Mutating a nanobody against a DUF695 protein

The surface this nanobody covers is part strand and part helix. The strands offer hydrophobic side chains and an arginine, while the helical stretch carries a tyrosine, a lysine and several acidic residues, with a proline-containing loop just before it. It belongs to a DUF695 domain-containing protein from Burkholderiaceae, and the sequence here may be a single domain of that protein.

Target: MGILKWLTVTLAFAACTAASAAPEEKAWEVLAAKDSAGNVRRIVRYRSDLPTWVQKASFASLVVISWPSGSPGGMPTKSESEQHYAFEDSLQAAEEWERTAVLAAAVTGEGKVQWHFLARSHDEFMRVLNKTLQGKPRLPITISLEKDPQWSNYRSFAGAR

Starting nanobody: QVQLQESGGGVVGPGGSLRLACAFSGRTYRIFVYAWFRQTPGEERDFVAAIDVVLRKLSYGDFVEGRFTITRDNAKNTVNLQMNFLKPEDTADYYCAASDHGSTPDEYDYWGQGTQVTVSS

The two are predicted to dock like this:
Amino acid sequence: MGILKWLTVTLAFAACTAASAAPEEKAWEVLAAKDSAGNVRRIVRYRSDLPTWVQKASFASLVVISWPSGSPGGMPTKSESEQHYAFEDSLQAAEEWERTAVLAAAVTGEGKVQWHFLARSHDEFMRVLNKTLQGKPRLPITISLEKDPQWSNYRSFAGAR
Amino acid sequence: QVQLQESGGGVVGPGGSLRLACAFSGRTYRIFVYAWFRQTPGEERDFVAAIDVVLRKLSYGDFVEGRFTITRDNAKNTVNLQMNFLKPEDTADYYCAASDHGSTPDEYDYWGQGTQVTVSS
């Protein structure tokens, strides 16, 4: 009895640095919105607890990045999700490292993925975004830049408790 | 990405109990499904239990027959498998797994290294 196959340990977070480790990810919640037939139409993942450096008075900008999906049913395929996650990883790490923005919610479905950032300013956000995209293939994203000093967008997710 | 670490395996007599734990770290907000699988040498991997956090559903493999319970502790970021009334047939390497995509929720992208459970007389 007892044949053990060792398995190669694998995966490291590429974006983590010694100076500024990402906080624990257990401060996120998942909500599903369903259509009238009971099928999942949209999935919202939102941050239920923000880092202490994210202060409402200084993070009054909202940036929404949208990436369309061509998949049936409006949900991304695994391959599309991998591309979305790679983009999310690089941008989230860069914005949080510079403390210019935090990813507050990711919404998936209805033919797209949307990332909602609470940001200090649109100019600072776009500087970090452009730096992150430098030298990379053009991505099919659109960007909405809004002022939201009351955090109405974030509260629409987080206020549901 | 997501990292998974199992613990709690060991040796127990027939009829005994063990509690396995899987600690998750990283981008865990991306996870749609948390699961446990098991494998014995020379056999295909068996589904043990899963929590679908989008549908809020629990699932168990037929062989579990009410003996195992999967739970999730969101505060500790762990998923646990309580195994009761263990039989020699439950001897296997137990793996936790997770899926981070919504279009094929029974495909698993992340796997732990496994923890051995031995039920011996």

All structures and binding effects here are computed rather than measured, and they may be mistaken. Residues are numbered sequentially along each chain, with no antibody numbering scheme. Each design is made from the best one so far, the current lead, and compared with it.

1. Would changing Y to L at position 29 improve on the starting nanobody? Result: No, it is a predicted setback. In CDR1, the binder's Y29 packs against the target's W28, R45 and E88, hydrogen bonds to E88, and makes a backbone hydrogen bond with R45. Leucine is hydrophobic but has neither the flat ring nor the hydroxyl, and this design has no reliable modelled pose. The starting nanobody remains the current lead.

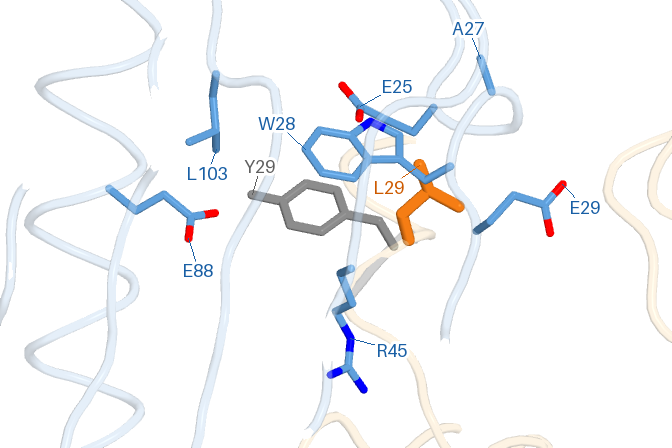
Y to L at position 29, overlaid on the earlier pose near target W28, R45 and E88, with the old side chain gray, the new one orange and target residues blue. Only one of the repeated predictions is pictured each time, with dashes for its possible hydrogen bonds; the discussion ignores those that don't recur across predictions.

2. Does T to W at position 28 improve the fit at the interface? Result: No, predicted binding worsens. The binder's T28, also in CDR1, only grazes the target's E25. With tryptophan there, the nanobody cannot be placed with confidence. So faint a contact explains little, though the bulky indole may disturb the loop around it.

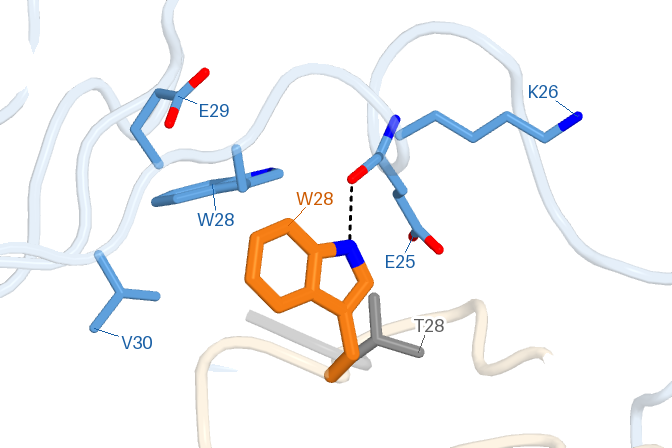
T to W at position 28, with target E25, K26 and W28.

3. Does Y to I at position 110 improve recognition of the target? Result: No, recognition is predicted to worsen. The binder's Y110, in CDR3, has no lasting contact with the target, yet the isoleucine design lacks a dependable pose. The contacts do not account for this. The tyrosine may help support CDR3 itself.

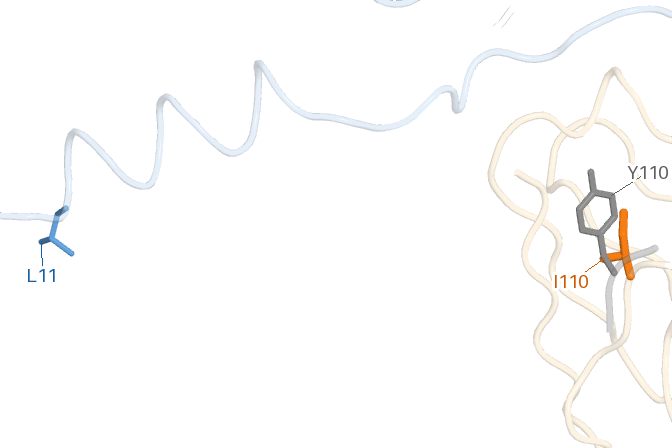
Y to I at position 110, with target L11.

4. Is the design with R to F at position 30 going to bind the target worse? Result: Yes, worse in the prediction. The binder's R30, in CDR1, lies against the target's Y85 and forms salt bridges with E88 and D89. Phenylalanine could in principle pack on a tyrosine, but it offers the acidic residues nothing. No convincing arrangement of the complex emerges.

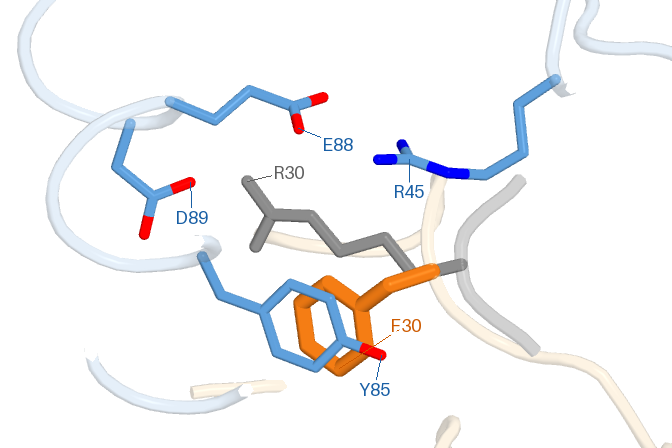
R to F at position 30, with target Y85, E88 and D89.

5. Would R to W at position 30 give us a better lead? Result: No, the prediction is a step back. Tryptophan brings a larger ring and a hydrogen bond donor, but it cannot form the arginine's salt bridges with the target's E88 and D89. The pose is again uncertain, suggesting that aromatic surface is a poor substitute for those interactions.

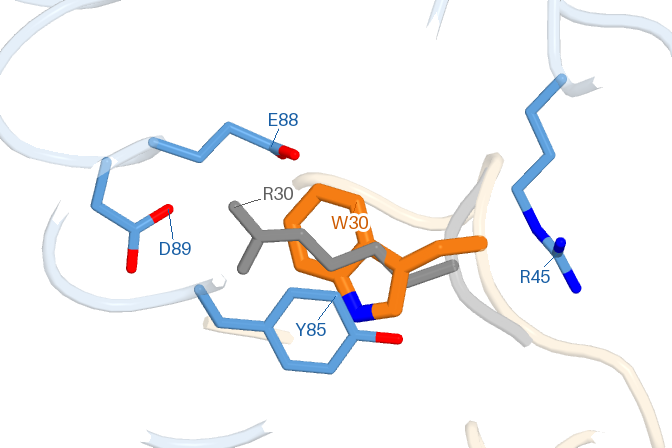
R to W at position 30, overlaid on the earlier pose with target Y85, E88 and D89.

6. Does R to Y at position 27 make the surfaces more complementary? Result: No, modelled binding is poorer. The binder's R27, in CDR1, forms a salt bridge with the target's D89 and both packs against and hydrogen bonds to Q92. Tyrosine can donate a hydrogen bond but has no positive charge, which may be why this design does not dock convincingly.

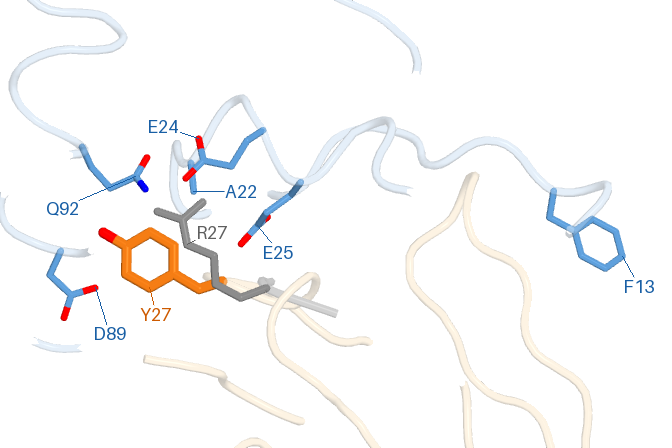
R to Y at position 27, with target residues including D89 and Q92.

7. Does Y to Q at position 29 help the nanobody recognize the target? Result: No, computed recognition declines. Glutamine could hydrogen bond to the target's E88, as the tyrosine does, but has no ring to lay against W28 and R45. The binding position becomes doubtful, so polarity alone seems insufficient.

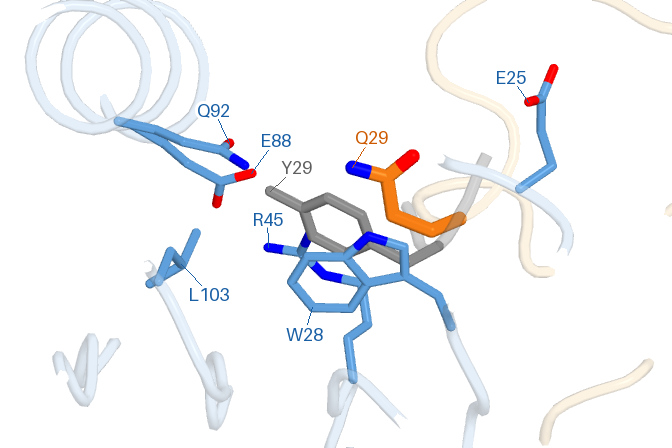
Y to Q at position 29, with target W28, R45 and E88.

8. Will Y to R at position 29 weaken binding? Result: Yes, it is expected to. Arginine might pair with the target's E88, but it would also bring a positive charge near the target's R45, where the neutral tyrosine ring packs. No trustworthy pose results. As with leucine and glutamine, the tyrosine's particular shape and chemistry are missing.

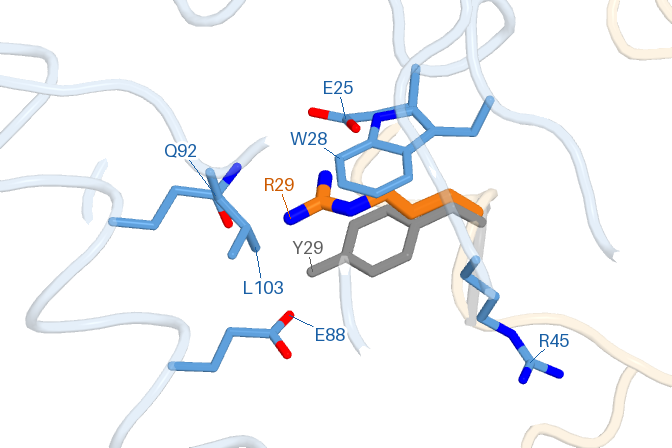
Y to R at position 29, overlaid on the earlier pose with target W28, R45 and E88.

9. Would the design with Y to F at position 29 be an upgrade on the current lead? Result: No, it is a computed setback. Phenylalanine keeps the ring and removes only the hydroxyl, the group suited to hydrogen bonding with the target's E88. Even this leaves the pose unresolved. Taken together, the mutations at this position suggest that ring and hydroxyl are needed in combination.

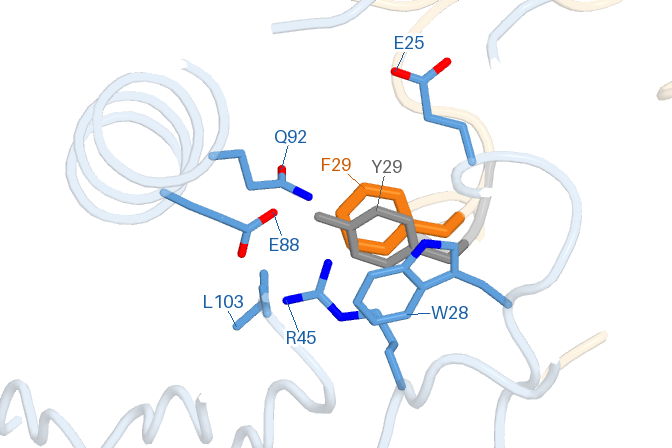
Y to F at position 29, with target W28, R45 and E88.

10. Does G to M at position 26 improve the match with the target surface? Result: No, predicted binding suffers. The binder's G26, in CDR1, just brushes the target's E25, and the methionine design finds no secure placement. The contacts offer no clear cause. Glycine allows backbone angles that other residues resist, and the loop may depend on that.

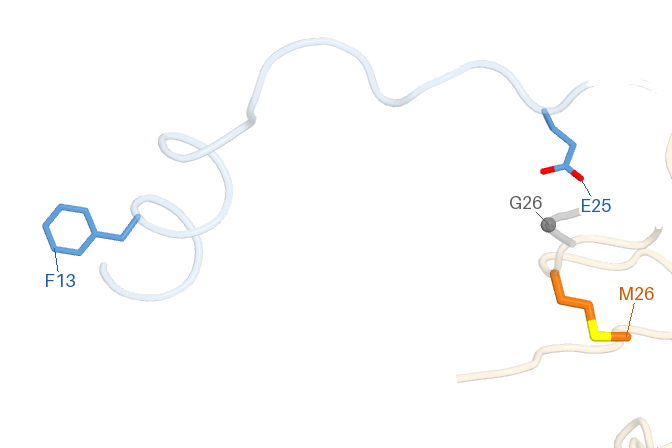
G to M at position 26, with target F13 and E25.

11. Does V to T at position 53 sharpen recognition of the target? Result: No, modelled recognition worsens. The binder's V53, in CDR2, makes only glancing contact with the target's V30. Threonine has nearly the same shape, with a hydroxyl replacing a methyl group, yet its complex cannot be modelled confidently. The spot may prefer a nonpolar group, though the contact is thin evidence.

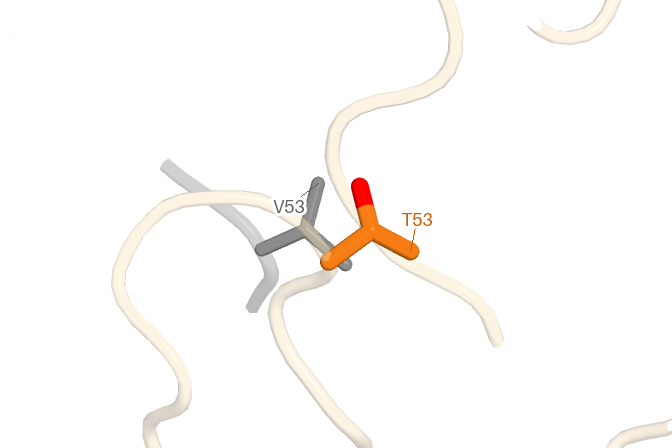
V to T at position 53, overlaid on the earlier pose, with no target residue close enough to be drawn.

12. Is the design with R to K at position 30 going to be a weaker binder? Result: Yes, weaker by prediction. Lysine keeps the positive charge, but no reliable pose survives the mutation. Arginine's broad, flat guanidinium group can engage the target's E88 and D89 together while the side chain rests on Y85. Since lysine and both aromatics fall short, that geometry probably matters along with the charge.

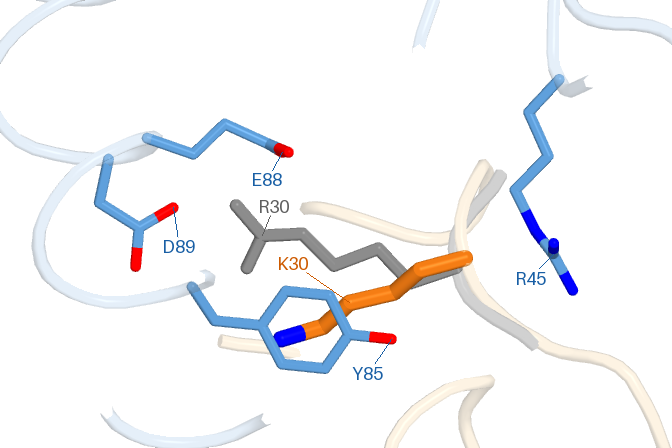
R to K at position 30, overlaid on the earlier pose with target Y85, E88 and D89.

13. Would H to S at position 101 give us a better hit against the target? Result: No, it is expected to set us back. The binder's H101, in CDR3, packs against the target's K78. Serine is probably too small to cover the lysine's long side chain, and the design has no well-defined pose. The current lead is still the starting nanobody.

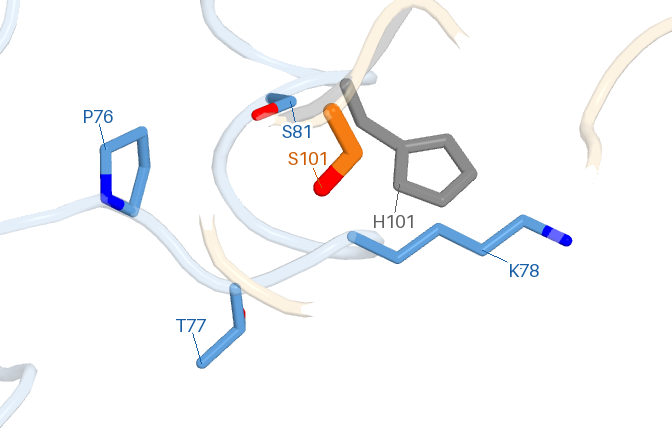
H to S at position 101, with target P76, K78 and S81.

14. Does G to P at position 102 improve complementarity with the target? Result: Yes, predicted binding improves by a large margin. The binder's G102, in CDR3, has no consistent target contact, whereas proline packs against the target's P76. The pose shifts, and the binder's Y29 loses its backbone hydrogen bond to the target's R45. The new nonpolar contact plausibly helps, and proline may also stiffen CDR3 in a shape that suits this surface. This design becomes the current lead.

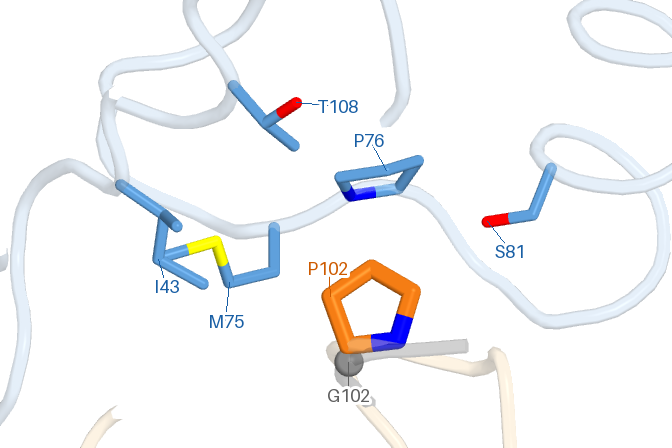
G to P at position 102, with the two binders superimposed near target M75, P76 and T108.

15. Does F to L at position 32 confer better recognition of the target? Result: Yes, predicted recognition improves. In CDR1, leucine packs against the target's I43 and R45, just as phenylalanine does. The gains appear elsewhere: the binder's R30 makes a backbone hydrogen bond with the target's R45, its V53 packs on the target's V30, and its P102 reaches the target's T108. The smaller side chain may let the loops settle closer. The current lead now carries both P102 and L32.

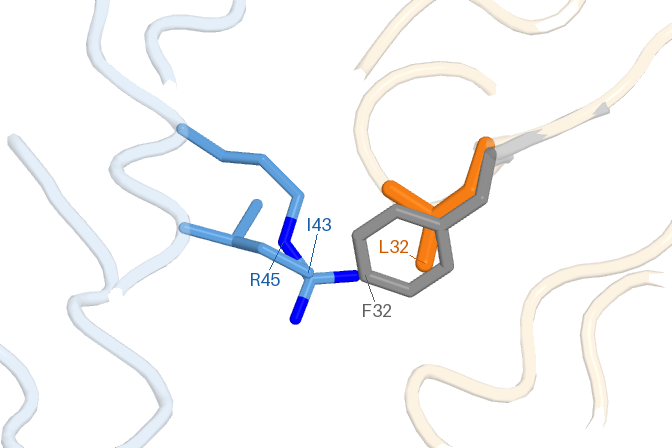
F to L at position 32, with the two binders superimposed near target I43 and R45.

16. Is the design with D to Y at position 100 going to bind the target worse? Result: Yes, its computed binding is worse. In CDR3, tyrosine keeps the aspartate's packing and backbone hydrogen bond with the target's Y85, but the pose shifts. The binder's Y29 gains packing on the target's R45 and a hydrogen bond to Q92, and its H101 gains packing on S81. Meanwhile, Y29 leaves the target's L103, the binder's L32 leaves R45, and framework residue N74 loses a hydrogen bond to the backbone of the target's W28. The larger side chain seems to force an unfavorable trade, and the current lead keeps D100.

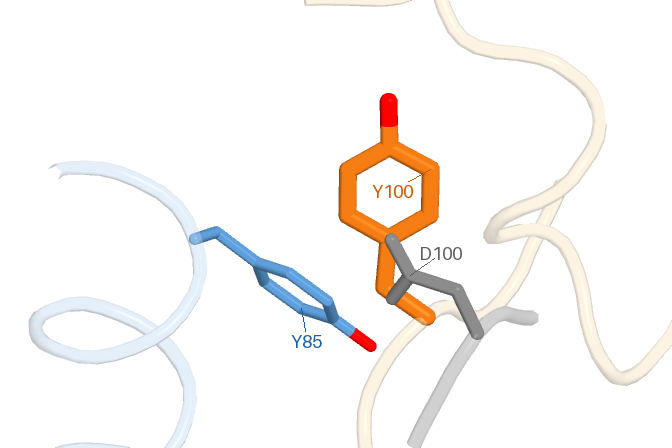
D to Y at position 100, with target Y85.

The best design overall carries G to P at position 102 and F to L at position 32. It is predicted to bind far better than the starting nanobody, and its interface is modelled with confidence.

Final nanobody: QVQLQESGGGVVGPGGSLRLACAFSGRTYRILVYAWFRQTPGEERDFVAAIDVVLRKLSYGDFVEGRFTITRDNAKNTVNLQMNFLKPEDTADYYCAASDHPSTPDEYDYWGQGTQVTVSS

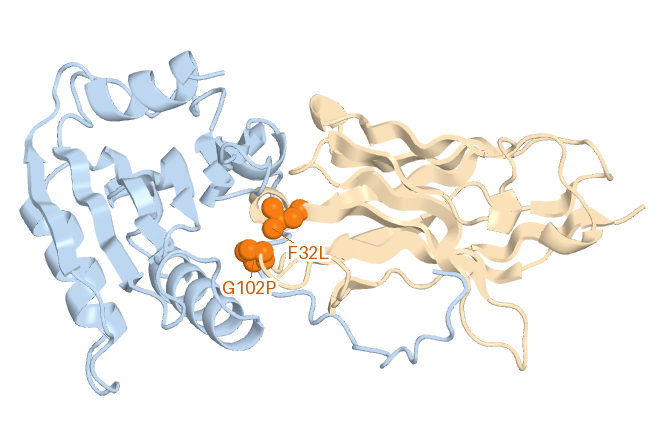
The whole final complex, with the target pale blue, the binder pale orange and the side chains that differ from the start as orange spheres.

So what does this target want from a binder? Along its helical stretch, the predictions favor arginines at binder positions 27 and 30, the former meeting the target's D89 and Q92 and the latter Y85, E88 and D89. They favor tyrosine at 29, with its ring against the target's W28 and L103 and a hydrogen bond to E88. On the strands, they prefer leucine to phenylalanine at 32, against the target's I43 and R45, and valine to threonine at 53, against V30.

In CDR3, the predictions favor aspartate over tyrosine at 100, beside the target's Y85, histidine over serine at 101, against K78, and above all proline at 102, against P76 and T108. Other modelled contacts are untested by mutation: the binder's V54 packs on the target's V40 and I43, its R56, N74 and S103 hydrogen bond to the target's backbone, and its E107 and D109 form salt bridges with K78, although D109 also sits near the like-charged E82.

The predictions argue against trading the CDR1 arginines for aromatics, and against assuming that near matches will do, such as lysine at 30 or phenylalanine at 29. They also advise care at binder positions with little or no target contact, since methionine at 26, tryptophan at 28 and isoleucine at 110 each lower the predicted binding.